The target was a bacterial DUF5615 domain-containing protein.

Target sequence: MPIKFLADEDFPKPLVTKIRDFGFSVKTIQQKNLQGSSDKTVANLALKEKRIILTFDKDFLKNQTEKLQAVIFNFPKTPTSEIIPLMENFLTALIKVKFKKGKVLKFSKNGLEEI

Starting nanobody, numbered sequentially along the chain: EVQLVESGGGVVQPGGSLRLSCAASGFTFSDYHSHWVRQAPGKGPEWVSSIFQGGNIKLYADSVKGRFTISRDNSKNTLYLQMNSLRPEDTALYYCARTFEAQYPTSWSVGYFDYSSQGTLVTVSS

Backbone model:
Amino acid sequence: MPIKFLADEDFPKPLVTKIRDFGFSVKTIQQKNLQGSSDKTVANLALKEKRIILTFDKDFLKNQTEKLQAVIFNFPKTPTSEIIPLMENFLTALIKVKFKKGKVLKFSKNGLEEI
Amino acid sequence: EVQLVESGGGVVQPGGSLRLSCAASGFTFSDYHSHWVRQAPGKGPEWVSSIFQGGNIKLYADSVKGRFTISRDNSKNTLYLQMNSLRPEDTALYYCARTFEAQYPTSWSVGYFDYSSQGTLVTVSS
Repeated sequence: MPIKFLADEDFPKPLVTKIRDFGFSVKTIQQKNLQGSSDKTVANLALKEKRIILTFDKDFLKNQTEKLQAVIFNFPKTPTSEIIPLMENFLTALIKVKFKKGKVLKFSKNGLEEI
Repeated sequence: EVQLVESGGGVVQPGGSLRLSCAASGFTFSDYHSHWVRQAPGKGPEWVSSIFQGGNIKLYADSVKGRFTISRDNSKNTLYLQMNSLRPEDTALYYCARTFEAQYPTSWSVGYFDYSSQGTLVTVSS
């Protein structure tokens, strides 16, 4: 199974670039012409294309279907430049995880955890 | 024409070492993730190890962790597998393969490579 991502509108472009530099497929909401779309529309696209949602919004999937896969980045008051060096660790941990449908993970300074 | 050509196979005693090489041509090697796969006589393909396109992420099957080391030199378009502490059960045809997209390790064992080489035989026996 390919590992593919969908970055939501607020996910920083430098992080998207870093993930692509490691050879992962990432699409953005802008590349899909879905700027300003509802969370439900974004969720349905992720399911259709079998993409893991990347977001900083803790509440993004609060009321969404349990079939989604998502990673919530939890870095309060943290500049993107300090998160970029952690992306290798994030991707390495994600590859090794048994990421089931309907699971949401959290990535923070403490690493990758199930919610 | 895309080519992957292995070398370095042979006969070695248990506990011995071999280094396999895989020379790439006909494509931009540094754009692709690279993999070693083996097939023992009468068995299906078994994923051995993977290295991401930039060389930063390396993965190993549990059966070879601590004994095998994958590496790549993108300036020489070459993939390597250093095999130490070899055992009779390591006897197999070893081949290299490429993928463009990152994939989960369990999916690398069958049908997900977009190009695979023909292989080099490694025999570990007394």

Every structure and every rise or fall in binding was a computational prediction, and none was checked by experiment.

## Candidate 1: Q53K

We begin in the binder's CDR2 loop, where Q53K left computed binding essentially unchanged. With either neutral glutamine or positively charged lysine there, the nanobody could not be placed reliably on the target. The starting sequence remained the working design.

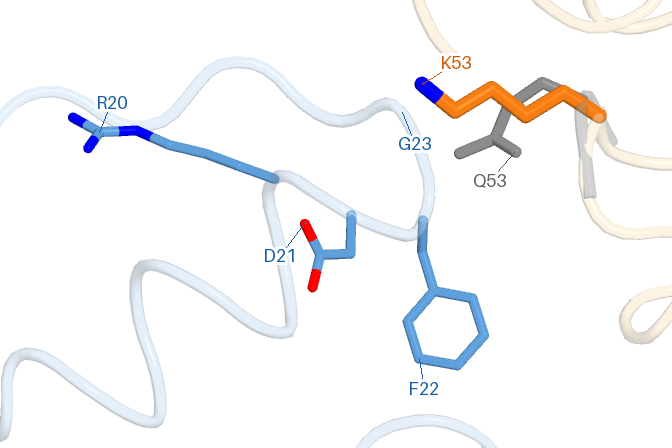
Q53K is shown near target R20, D21, F22 and G23, with the old side chain gray, the new one orange and target residues blue. Dashes in these pictures mark polar contacts in a single prediction; the description keeps to bonds found in a majority of the models.

## Candidate 2: F52L+Q53K

Pairing that edit with its neighbor, as F52L+Q53K, brought a large predicted gain. The binder now took a defined position, with its L52 against target F24 and its K53 against target G23. Since lysine alone had done little, the smaller, still hydrophobic leucine probably made the fit possible, although it may have needed the lysine too. This became the working design.

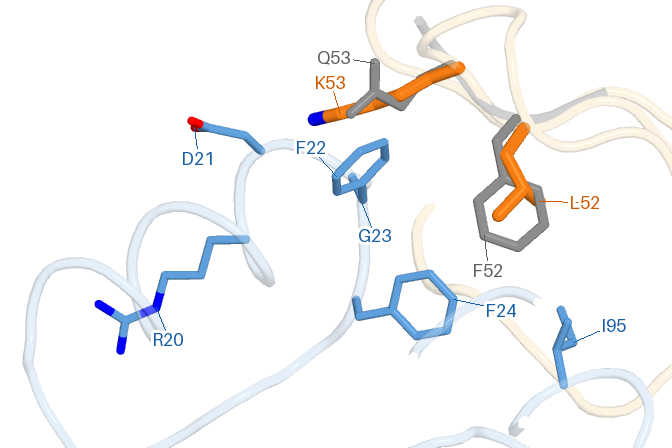
F52L+Q53K is shown with target residues R20 through F24 and I95.

## Candidate 3: I57L

With I57L, further along CDR2, computed binding went down sharply. The isoleucine had rested against target F22 and E88, whereas the leucine variant had no dependable placement. Notice that these side chains differ only in where they branch, which suggests that shape mattered here.

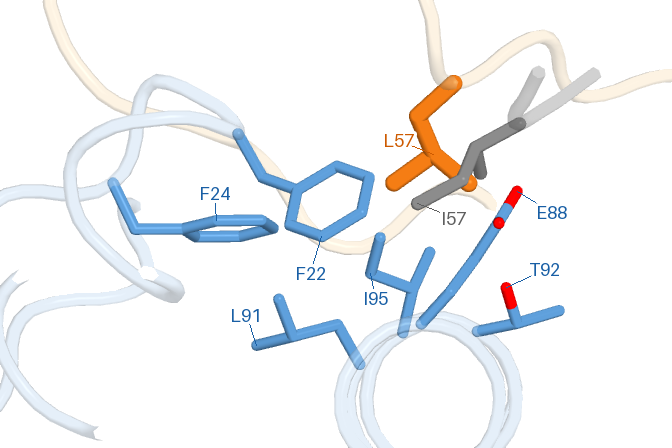
I57L is shown among target F22, F24, E88, L91, T92 and I95.

## Candidate 4: Q103W

Over in CDR3, Q103W produced a large predicted loss. Glutamine had lain against the target's first two residues, M1 and P2, and with tryptophan the arrangement of the complex became uncertain. The bulky ring may have been hard to accommodate beside that chain end.

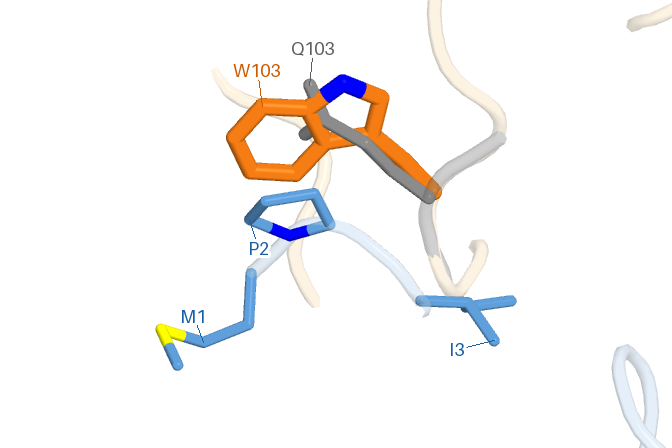
Q103W is shown beside target M1, P2 and I3.

## Candidate 5: S107W

A tryptophan later in the same loop, S107W, made no appreciable difference to computed binding. Serine had hydrogen-bonded to the backbone of target M1, while tryptophan found no lasting partner. That bond therefore looked dispensable, but the working design kept its serine.

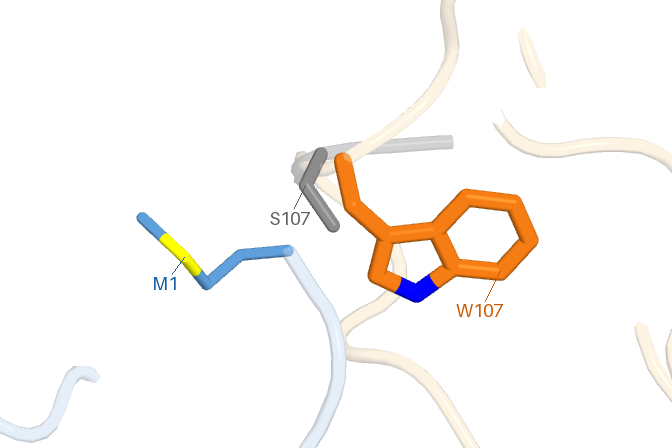
S107W is shown with target M1.

## Candidate 6: Y104M

Computed binding fell steeply with the CDR3 edit Y104M. Tyrosine had done two jobs: its backbone hydrogen-bonded to that of target M1, and it nestled against target I3 and I95. Methionine left the binder without a clear position, so a flexible hydrophobic chain was apparently no substitute.

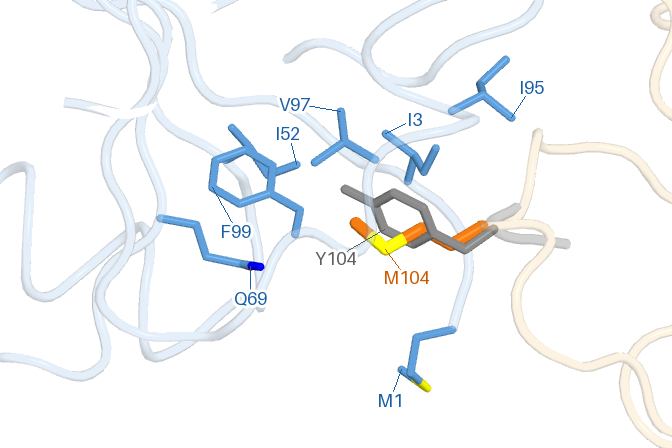
Y104M is shown with target residues including M1, I3, I95 and F99.

## Candidate 7: K53L+S107H

Editing both loops through K53L+S107H gave a large predicted loss. Binder K53 had touched target G23, and binder S107 had bonded to target M1, but now no reliable complex emerged. The earlier tolerance of tryptophan at 107 casts suspicion on losing the lysine, though neither edit was tried alone.

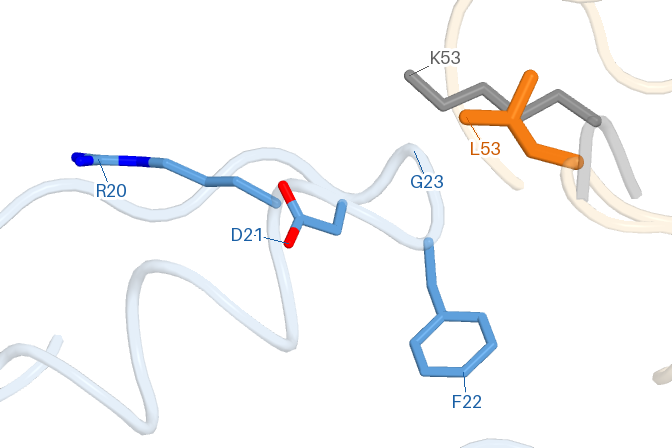
K53L is shown near target R20, D21, F22 and G23.

## Candidate 8: F100K

F100K, near the start of CDR3, sent computed binding down. Both side chains merely grazed target G23, but the neighboring binder residue, E101, lost its contact with target S25. The phenylalanine may thus have helped indirectly, by supporting the loop's shape.

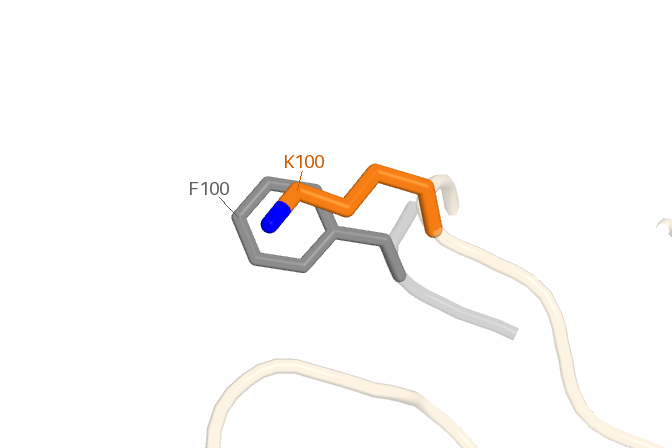
F100K is shown with no target residue near enough to draw.

## Candidate 9: E101D+Y104L

A large predicted loss followed E101D+Y104L. The edits shortened the acidic side chain that had met target S25 and removed the ring that had met target I3 and I95. The variant could not be positioned with confidence, and this pair alone could not tell us which edit cost more.

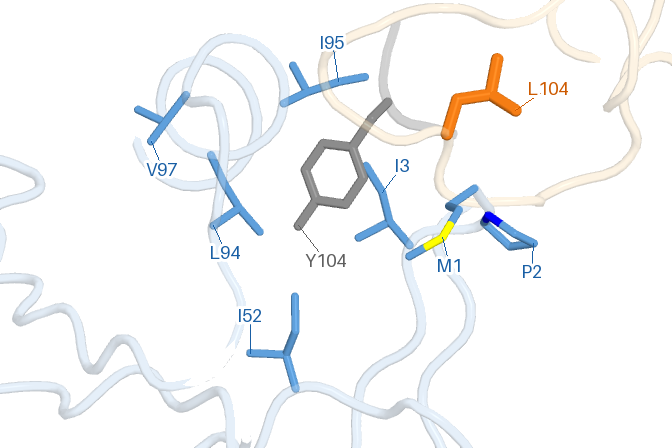
Y104L is shown with the variant laid onto the earlier design's pose, near target M1, I3, L94 and I95.

## Candidate 10: E101D+Y104R

E101D+Y104R also lowered computed binding relative to the working design, though less severely. Binder D101 only brushed target P2, K4, G23 and S25. Binder R104 kept the backbone bond to target M1 and the contact with I3, and added hydrogen bonds to the backbones of target L94 and V97. Those bonds may explain why arginine fared better than leucine alongside the same aspartate.

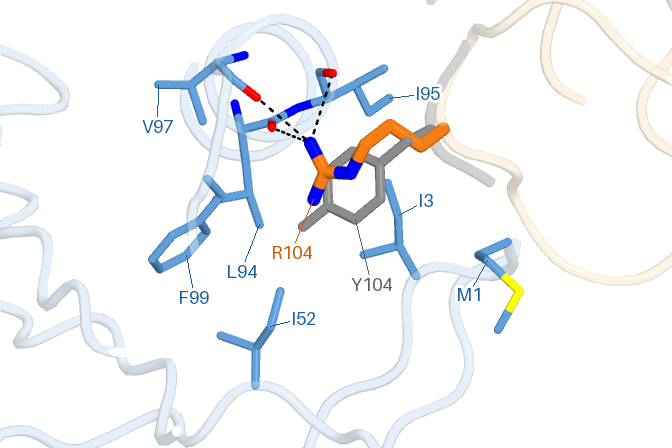
Y104R is shown with target residues including M1, I3, L94 and V97.

## Candidate 11: L59V

At the far edge of CDR2, L59V sent computed binding up. The smaller valine sat against target I95 and K96, just as leucine had. Elsewhere, binder Q103 stopped packing against target M1, and binder Y104 against target I95, so the contacts offered no clear explanation. L59V joined F52L+Q53K in the working design.

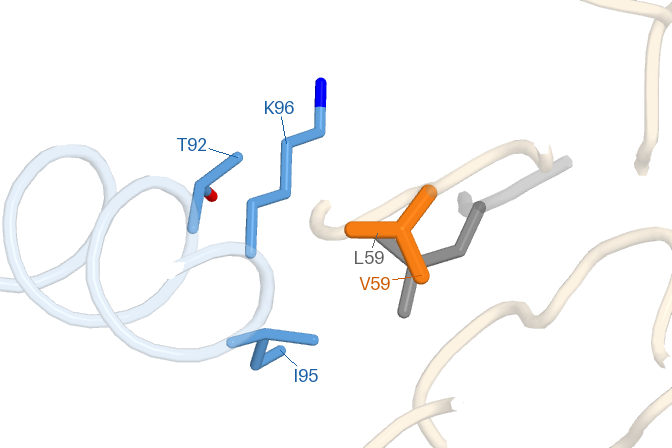
L59V is shown beside target T92, I95 and K96.

## Candidate 12: N56R+Q103I

The pair N56R+Q103I came out as a predicted loss. Where asparagine had hardly reached target E88, arginine formed a salt bridge with it and leaned on target F22, but also brought positive charge close to target K18. Isoleucine at 103 touched target M1 while giving up glutamine's hydrogen bond to that residue's backbone.

Meanwhile, binder I57 traded target E88 for L91, and binder A102 lost its backbone bond to target G23. The new salt bridge apparently could not offset these combined changes.

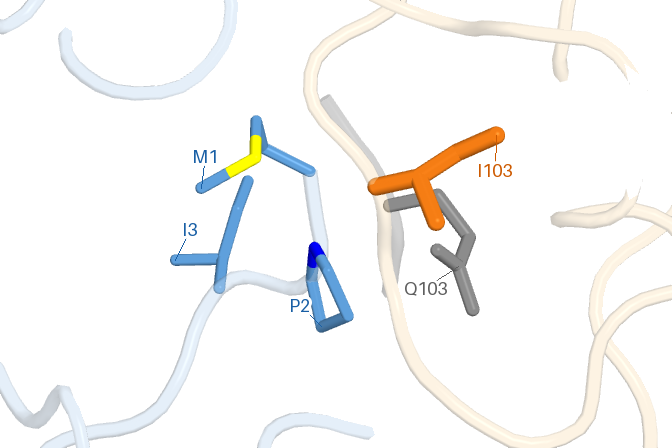
Q103I is shown beside target M1, P2 and I3.

## Candidate 13: I57V

Trimming one carbon with I57V drove computed binding far down. Isoleucine had spanned target F22, E88 and T92, and with valine the binder no longer had a convincing placement. Taken with the leucine result, this suggested that the site needed both isoleucine's reach and its branching.

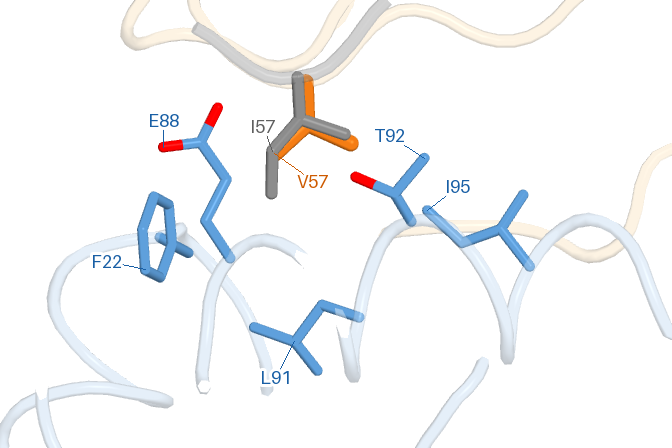
I57V is shown among target F22, E88, L91, T92 and I95.

## Candidate 14: Y104A+S107D

Computed binding went down with Y104A+S107D. Alanine preserved the backbone bond to target M1 and the contact with I3, but lacked tyrosine's packing against target M1 and F99. Aspartate gave up serine's hold on target M1, while binder L52 picked up target I95. The missing ring was a plausible cause, though the two edits were not separated.

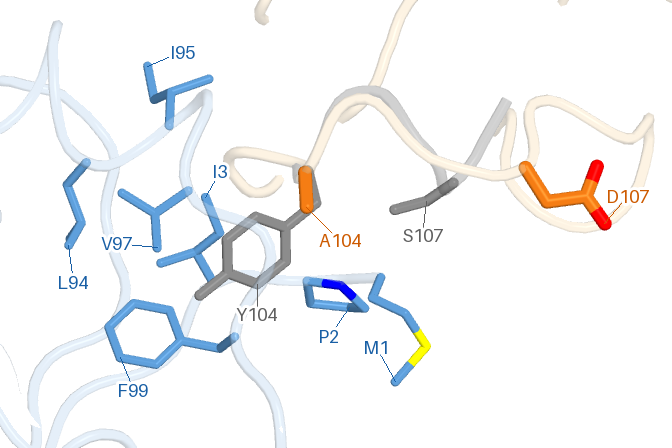
Y104A+S107D is shown with target residues including M1, I3, I95 and F99.

## Candidate 15: W108D

W108D, in CDR3, yielded a large predicted gain. Tryptophan had made no persistent contact, and aspartate only skimmed target M1. The clearer changes lay in CDR2: binder L52 gained target I95, and binder K53 left target G23 to lie against F22 and hydrogen-bond to the backbone of D21. Binder I57 let go of target F22.

Replacing a bulky ring with a small charged group may have let the nanobody settle differently, but the local contacts did not explain the gain. The edit entered the working design.

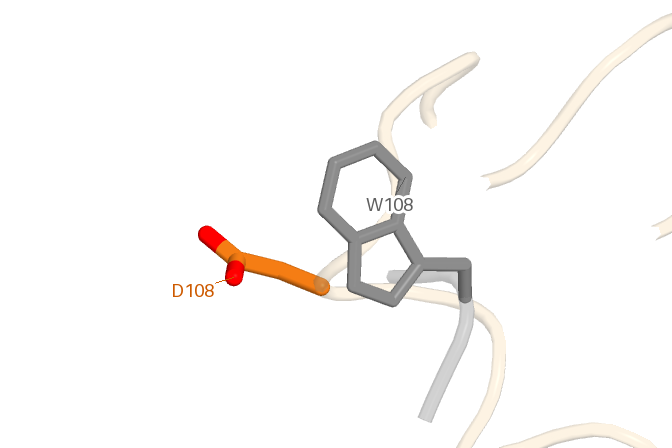
W108D is shown with the old binder laid onto the new pose and no target residue near enough to draw.

## What the predictions favored

The best design overall was candidate 15, carrying F52L+Q53K+L59V+W108D, with computed binding far above the start.

Final sequence: EVQLVESGGGVVQPGGSLRLSCAASGFTFSDYHSHWVRQAPGKGPEWVSSILKGGNIKVYADSVKGRFTISRDNSKNTLYLQMNSLRPEDTALYYCARTFEAQYPTSDSVGYFDYSSQGTLVTVSS

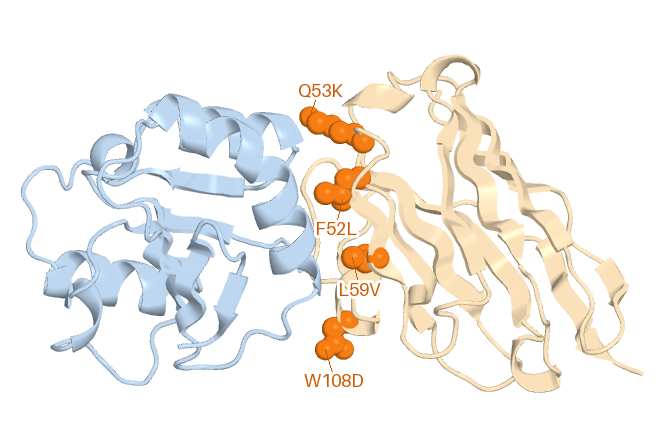
The whole final complex is shown with the target pale blue, the binder pale orange and the side chains of F52L+Q53K+L59V+W108D as orange spheres.

So what did this target want? Around CDR2, the predictions favored precisely sized aliphatic side chains: L52 against target F24 and I95, I57 against the helix bearing target E88, L91 and T92, and V59 against target I95 and K96. Polar binder residues bordered them, with H33 and K53 bonding to the target backbone at G23 and D21, and N56 to target E88.

CDR3 held the target's N-terminus, with backbone bonds from binder A102 to target I3 and G23, and from binder Y104 to target M1. Here the predictions favored keeping phenylalanine at 100, glutamine at 103, tyrosine at 104 and, less certainly, glutamate at 101, with a small acidic residue in place of tryptophan at 108. They argued against bulk at 103, methionine or leucine at 104, and even the most conservative replacements for isoleucine at 57.